The target was the UPF0122 protein MYPE4850 from Malacoplasma penetrans: MKELDLSQISLLIDFYGNLLTDKQLQNLIDYYFNDLSLSEIAANNNVSRTAIHDSIKKSKNELEQFENKLKFIYRFNLRKEIYKQIKDNNLLDQLLETEVEQLWKTK

The starting antibody Fv, numbered sequentially along VH and VL, was: VH: QVQLVQSGAEVKKPGASVKVSCKASGYISVFDYFHWVRQAPGQGLEWMGRIFPFLDRTKYAPRLQDRVTMTRDTSTSTVYMELSSLRSEDTAVYYCAREIRYYNLYWGQGTTVTVSS VL: DVVMTQSPLSLPVTLGQPASISCKSSQSLVSFLGRTKLNWFQQRPGQSPRRLIYWASNRASGVPDRFSGSGSGTDFTLKISRVEAEDVGVYYCMQSAQSPYTFGQGTRLEIK

Co-folded model of the target and the binder:
Amino acid sequence: MKELDLSQISLLIDFYGNLLTDKQLQNLIDYYFNDLSLSEIAANNNVSRTAIHDSIKKSKNELEQFENKLKFIYRFNLRKEIYKQIKDNNLLDQLLETEVEQLWKTK
Amino acid sequence: QVQLVQSGAEVKKPGASVKVSCKASGYISVFDYFHWVRQAPGQGLEWMGRIFPFLDRTKYAPRLQDRVTMTRDTSTSTVYMELSSLRSEDTAVYYCAREIRYYNLYWGQGTTVTVSS
Amino acid sequence: DVVMTQSPLSLPVTLGQPASISCKSSQSLVSFLGRTKLNWFQQRPGQSPRRLIYWASNRASGVPDRFSGSGSGTDFTLKISRVEAEDVGVYYCMQSAQSPYTFGQGTRLEIK
């Protein structure tokens, strides 16, 4: 289950994490980044270890399917190579605002 | 829970350099910026600059741009601020801060740098 | 540079009473994408600053609902509906609409 490159799962969460429930997202973060075991996450949530295993597997598969269909990460990586060539820092800052800003987050 | 842990206090002589580290733990977005902000004794806050680790791009306050360098080590989730040609007025607490996709800053504990002869 | 002006600079308040801090910017803080890039921070004695408000009016996670922010463009207010002893400290507004990021002078809140 932790066989993925952490940079890959980080990018999936960066681009698609808002499509998961808060609980799905927290379970992924606990498992991949907070070094909690499936048993520890299960105890914290008052569910079985198997339930947490299935939740993480389902959430990971959903993130991968979003990228397979939408290609937001793939397209971002192409733009990243172009951004490296931009010398105008003000223009680059405006472009990065469009990439970085959490547009779905409302006031 | 994300934490920013900075390196320990430093005492330096005028003309020396100081390099302060800031280690991030937990999940860190590739979109996050890291800022350095300093506070002289009894004074307000001064923004020194920022680094965007994903592109390794920096932007410095014009007053400091000739003396400040910000770098990162992605393998250890650590950013660094180095200030050269130190003067007594550089005596301050130096904070790193994580900017979460342009809407907020989360602060480290601060590093006291004292410049005295 | 965008100048951020806070008032008052010293704010003695009776426990349980409201407090209000003004922050004015020399330029609009509305970004390219329509966000108002105004932040409020609290710095308790001997501690690092901590976030209270982002985008002028959004309360940060873990911040009590007695804290609220308002305003747009260039004129902003932080309010504390009922001041508690733990609210003692210095409050800063900060703009992140353009580089260099700049802070207000700070408002020292004290219990009288």

All structures and effects on binding were computed predictions, not measurements.

The first design combined VH V30I, VH L55I and VL L33N. VH V30 had touched target L11 and D14, VH L55 target K80 and L96, and VL L33 target E97, T98 and E101. Assessed against the target, the variant showed a predicted loss in affinity and was dropped. The isoleucines kept the old contacts, VH I30 adding target F76, but VL N33 offered only a hydrogen bond to target E101. The pose shifted and VH R50 lost its salt bridge to target D93, so even conservative substitutions may have disturbed the fit.

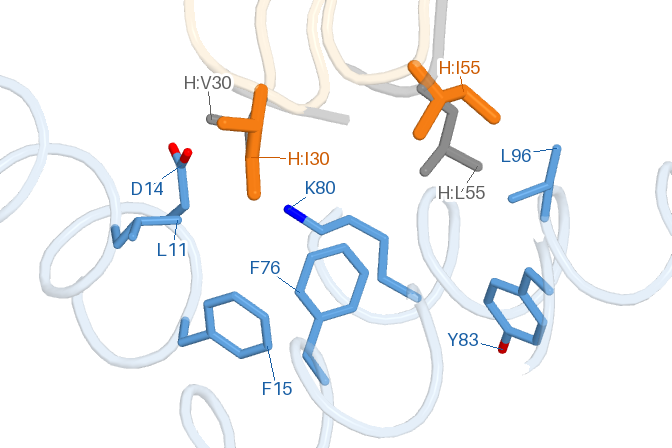
VH V30I and VH L55I near target L11, F76, K80 and L96, with old side chains gray, new ones orange and target residues blue. The close-ups each come from a single predicted structure, whose polar contacts are dashed; the description keeps to bonds found in a majority of the models.

The next design carried VH K59R alone, replacing a lysine that formed a salt bridge with target D93. It was predicted to be a better binder and became the working design. Arginine kept the bridge, lay against target N89 and hydrogen-bonded to target N90. Its broad guanidinium group can engage several polar neighbors at once, which probably helped in this setting.

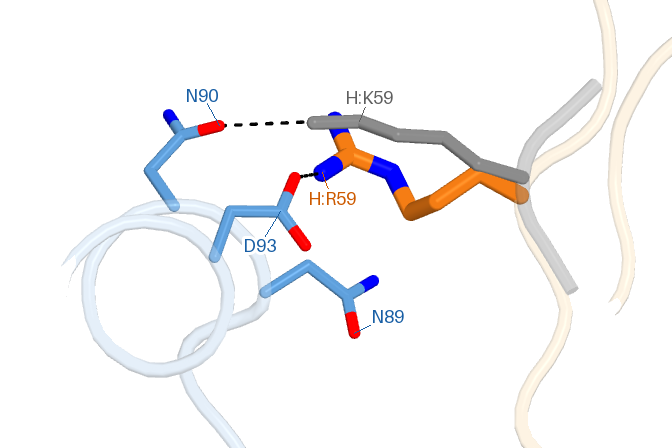
VH K59R beside target N89, N90 and D93.

VH V30H, VH Y102V and VL L33R followed. VH V30 had touched target L11 and D14, VH Y102 target E97, V100 and E101, and VL L33 target E97, T98 and E101. For binding, the combination was computed to be neutral, and it was not kept. VH H30 hydrogen-bonded to target S7, S10 and D14, and VL R33 paired with target E101, while VH V102 reached only E101. New polar contacts may have offset lost packing.

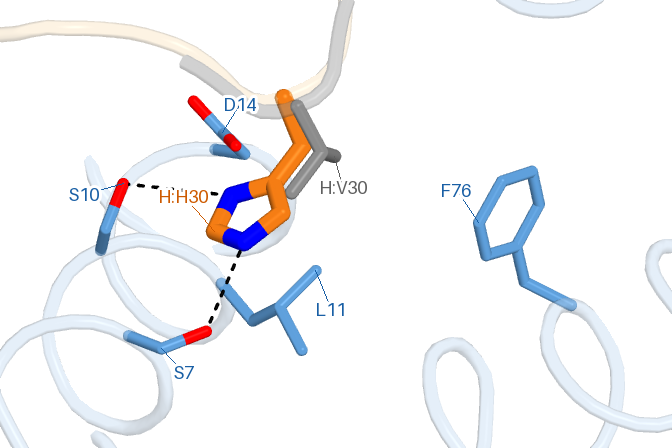
VH V30H among target S7, S10, L11 and D14.

Another design joined VH R101L, VL L33F and VL R35K. VH R101 had hydrogen-bonded to the target backbone at D14 and V100, VL L33 had covered target E97, T98 and E101, and VL R35 had formed a salt bridge with target E101. Under these substitutions the interface was expected to weaken, and they were discarded. VH L101 touched only target V100, and VL F33 exchanged target E101 for Q94. VL K35 made no bridge and sat near target K105, so repulsion between like charges may have contributed.

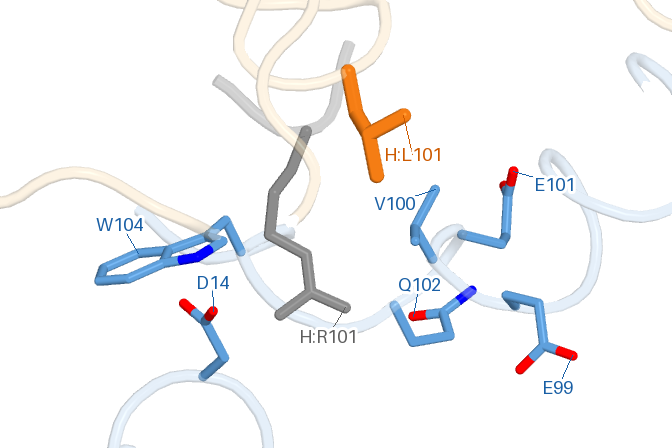
VH R101L near target D14, V100 and Q102.

Next came VH R57H, VH R59K and VH E99L. VH R57 had hydrogen-bonded to target N89 and the I86 backbone and touched L92; VH R59 had engaged target N89, N90 and D93; VH E99 had no consistent target partner. The variant lost modelled affinity and was set aside. VH H57 no longer reached target I86, VH K59 gave up target N89, and VH L99 found no partner either. Shorter reach might explain the loss, as might an indirect effect of VH L99 on its own loop.

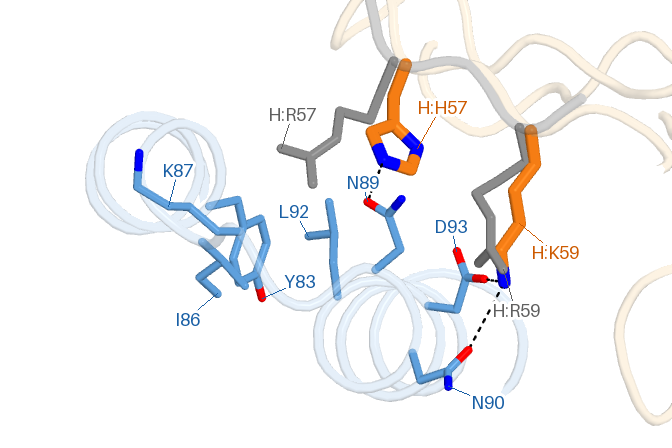
VH R57H and VH R59K near target I86, N89, N90, L92 and D93.

VH F54E, VH Y102P and VL R35H were then tried together. VH F54 had rested on target F76 and K80, VH Y102 on target E97, V100 and E101, and VL R35 had paired with target E101. The prediction was a slightly better binder, which became the working design. VH E54 formed a salt bridge with target K80, whereas VH P102 made no lasting contact and VL H35 only grazed target E97 and E101. Matching the lysine's charge, perhaps helped by proline stiffening its loop, may have just outweighed the contacts surrendered.

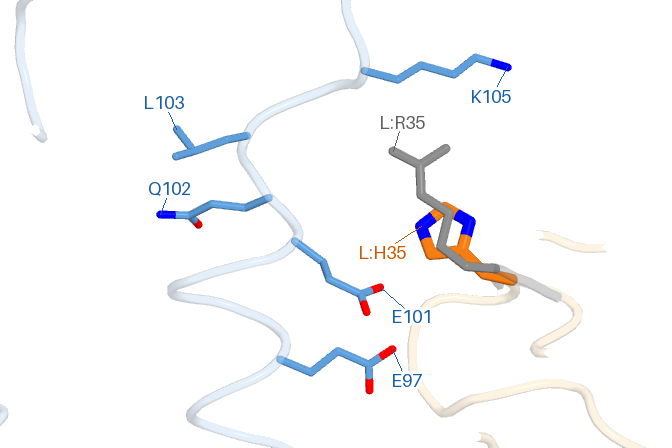
VL R35H near target E97, E101 and K105.

The following design held VH L55I, VH R59K and VL L33K. VH L55 had nestled among target K80, Y83, K84 and L96, VH R59 had bonded to target N89, N90 and D93, and VL L33 had touched target E97 and T98. For binding, the set was predicted to be detrimental, and it was dropped. VL K33 gained a salt bridge to target E101, but VH K59 lost the bond to the target N89 backbone, and VH I55 traded target Y83 and L96 for L92. Isoleucine branches nearer the backbone than leucine and may have fitted this surface less well.

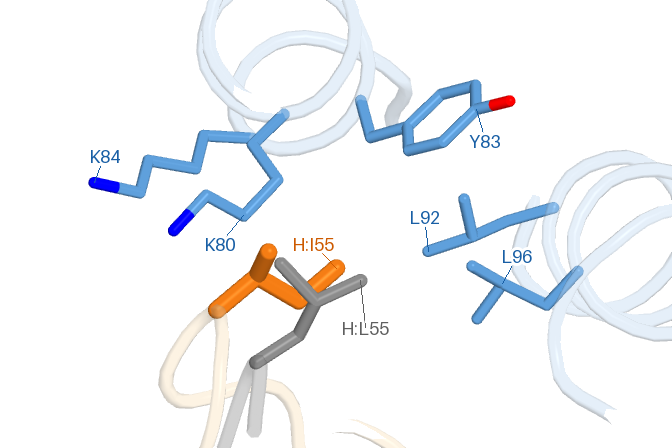
VH L55I among target K80, Y83, K84, L92 and L96.

VH R59K was also tested alone, removing the same arginine from target N89, N90 and D93. The modelled interface became neither stronger nor weaker, and arginine stayed. Lysine still reached these residues, though without the backbone bond to target N89. Arginine's earlier advantage thus seemed to depend on context, and the preceding loss more likely involved VH L55I or VL L33K.

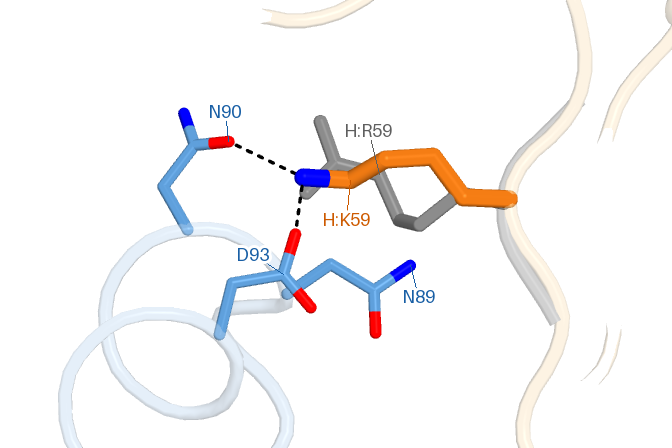
VH R59K beside target N89, N90 and D93.

VL S31N replaced a serine that hydrogen-bonded to target E97. The variant showed essentially no change in predicted affinity and was not adopted. Asparagine made the same bond, suggesting that either small polar donor could serve this carboxylate.

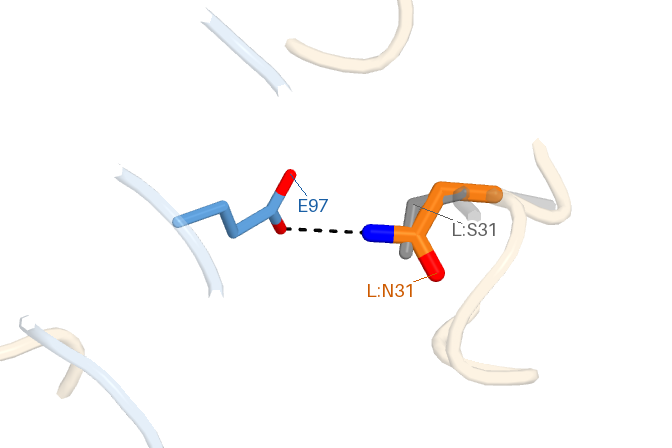
VL S31N beside target E97.

Another design combined VH R57Y, VH R101G and VH N104H. VH R57 had contacted target I86, N89 and L92, VH R101 now held only the target D14 backbone, and VH N104 had no regular partner. This was computed to be a better binder and became the working design. VH Y57 lay across target N89, L92, D93 and L96, hydrogen-bonding to D93 and the N89 backbone. VH G101 and VH H104 merely brushed the target. A ring with a hydroxyl plausibly suited this mixed nonpolar and polar patch, although its contribution was not isolated.

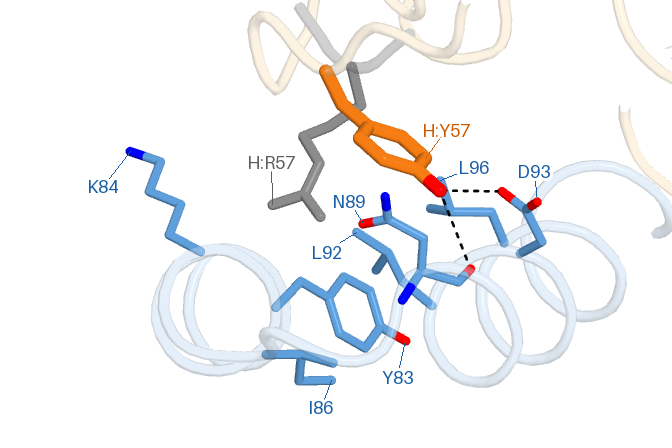
VH R57Y near target N89, L92, D93 and L96.

VH G26Y, VH F31H and VH Y57F came next. VH G26 had skimmed target F33, VH F31 had sat among target D14, F15, F76, E99, V100, Q102 and L103, and VH Y57 had bonded to target N89 and D93. The predicted effect on binding was detrimental, and the working design stood. VH Y26 gained packing against target I29 and F33, but VH H31 kept only target F15 and V100, and VH F57 retained its packing without the hydrogen bonds. A poorly filled hydrophobic site, the missing hydroxyl or both could have been responsible.

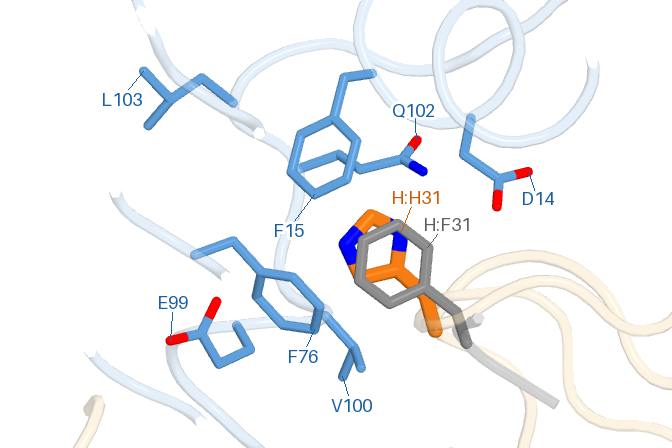
VH F31H among target D14, F15, F76, V100 and L103.

The next design introduced VH V30F, VL S31G and VL L33Y. VH V30 had touched target L11, D14 and F76, VL S31 had bonded to target E97, and VL L33 had covered target E97, T98 and E101. The interface was expected to become weaker, and the design was rejected. VH F30 reached target S7 but left F76, VL G31 lost the serine's bond, and VL Y33 exchanged target E101 for a bond to the Q94 backbone. The rings perhaps fitted less closely than the aliphatic residues, while glycine had no side chain to offer.

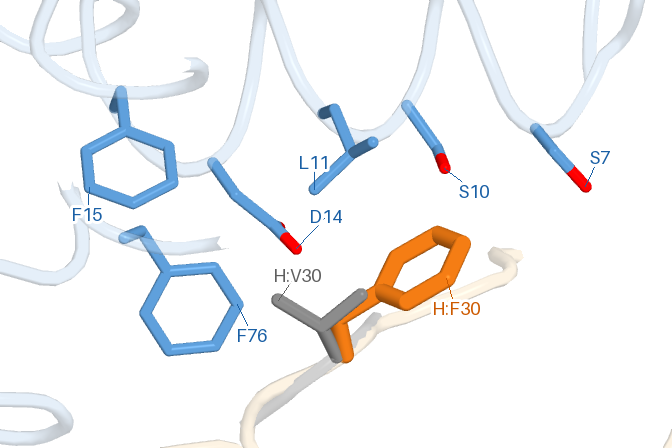
VH V30F near target S7, L11, D14 and F76.

VH V30R, VH F31Y and VH E54W altered neighbors of target F76. VH V30 had also touched target L11 and D14, VH F31 had filled the site around target F15 and V100, and VH E54 had paired with target K80. The variant showed a large predicted loss in affinity and was discarded. VH R30 lay against target F15 and F76 and bridged to E99, while VH Y31 lost both those phenylalanines. VH W54 added target L11 but forfeited the salt bridge. Bringing a charge into the aromatic cluster while removing a charge pair nearby was probably costly.

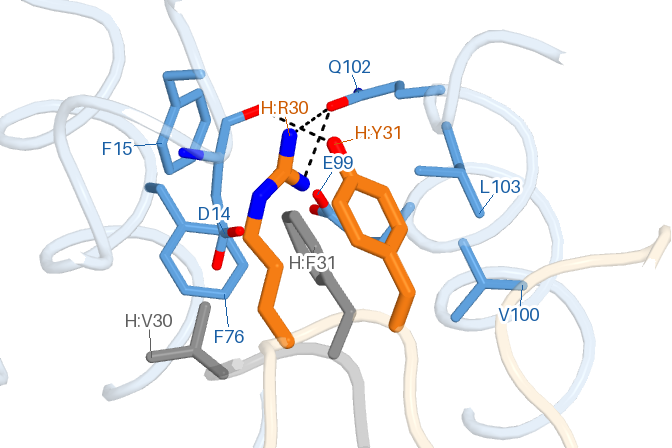
VH F31Y and VH V30R near target D14, F15, F76, E99 and Q102.

VH Y103Q, VL F32Y and VL L33Q were tried together. VH Y103 had leaned on target K105 and bonded to the E101 backbone, VL F32 had touched target Q94, and VL L33 target E97, T98 and E101. The prediction was a worse binder, so none was retained. VL Y32 added a bond to the target Q94 backbone, but both glutamines largely lost contact. Flexible amides apparently could not replace the packing of tyrosine and leucine.

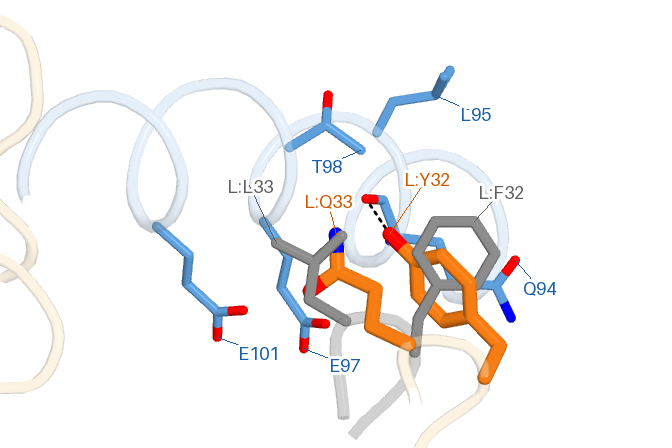
VL F32Y and VL L33Q near target Q94, E97, T98 and E101.

A further design carried VH E54Y, VH P102T and VH Y103R. VH E54 had engaged target F76 and K80, VH P102 by now touched target V100 and E101, and VH Y103 had contacted target E101 and K105. For binding, the set was predicted to be strongly detrimental, and it was dropped. VH Y54 rested on target L11, F76 and K80 without a salt bridge, VH T102 bonded to target E101, and VH R103 to target Q102, W104 and T106. These new bonds seemingly failed to repay the lost bridge and the loosened contact of VH Y27 with target I13 and W104, though the contacts did not fully explain so large a loss.

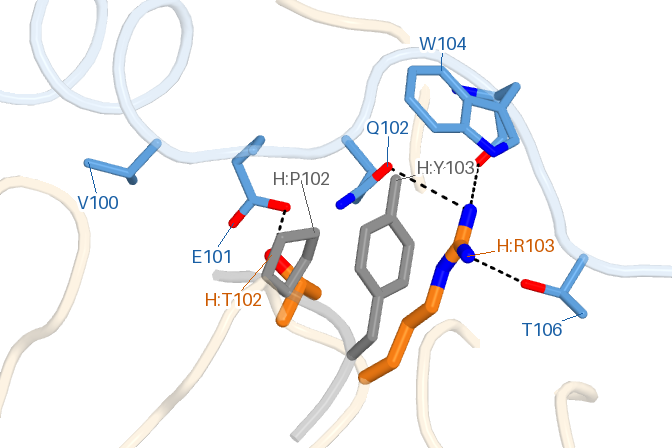
VH Y103R and VH P102T near target E101, Q102, W104 and T106, with the old binder laid onto the new pose.

The best design overall carried VH F54E, R57Y, K59R, R101G, Y102P and N104H together with VL R35H. It had a confidently modelled interface and was predicted to bind far better than the starting Fv. Its sequence was: VH: QVQLVQSGAEVKKPGASVKVSCKASGYISVFDYFHWVRQAPGQGLEWMGRIFPELDYTRYAPRLQDRVTMTRDTSTSTVYMELSSLRSEDTAVYYCAREIGPYHLYWGQGTTVTVSS VL: DVVMTQSPLSLPVTLGQPASISCKSSQSLVSFLGHTKLNWFQQRPGQSPRRLIYWASNRASGVPDRFSGSGSGTDFTLKISRVEAEDVGVYYCMQSAQSPYTFGQGTRLEIK

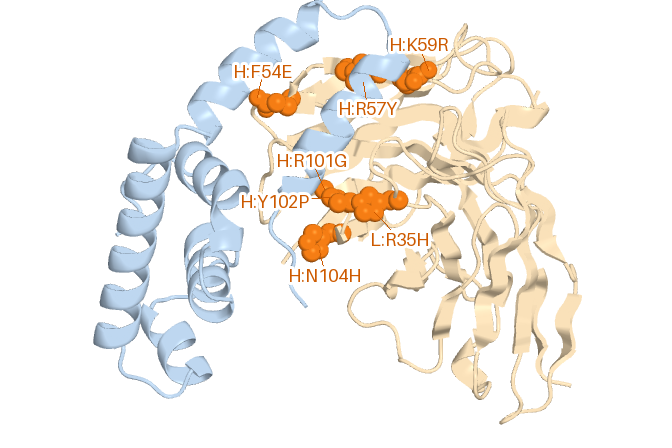
The whole final complex, with the target pale blue, the binder pale orange and side chains that differ from the start as orange spheres.

Against this target, the predictions favored hydrophobic packing bordered by well-matched polar groups. VH Y27, V30 and F31 covered the target surface around L11, D14, F15 and F76, with phenylalanine preferred at VH 31 and compact valine at VH 30, where histidine also appeared in a neutral design. Along target K80 to L96, they favored glutamate at VH 54 opposite the lysine, leucine at VH 55, tyrosine at VH 57 for both packing and hydrogen bonding, and a positive residue at VH 59 opposite D93. Around target E97 to K105, they favored a small hydrogen-bond donor at VL 31, leucine at VL 33 and tyrosine at VH 103, while the arginines at VH 101 and VL 35 were replaceable.

The predictions disfavored designs with phenylalanine or arginine at VH 30, more polar rings at VH 31, isoleucine at VH 30 or VH 55, tryptophan or tyrosine in place of VH E54, or flexible polar residues at VH 103. Each of these substitutions came with others, so the cautions applied most firmly to the combinations tested. Across those combinations, new hydrogen bonds seldom improved predicted binding when existing packing was lost.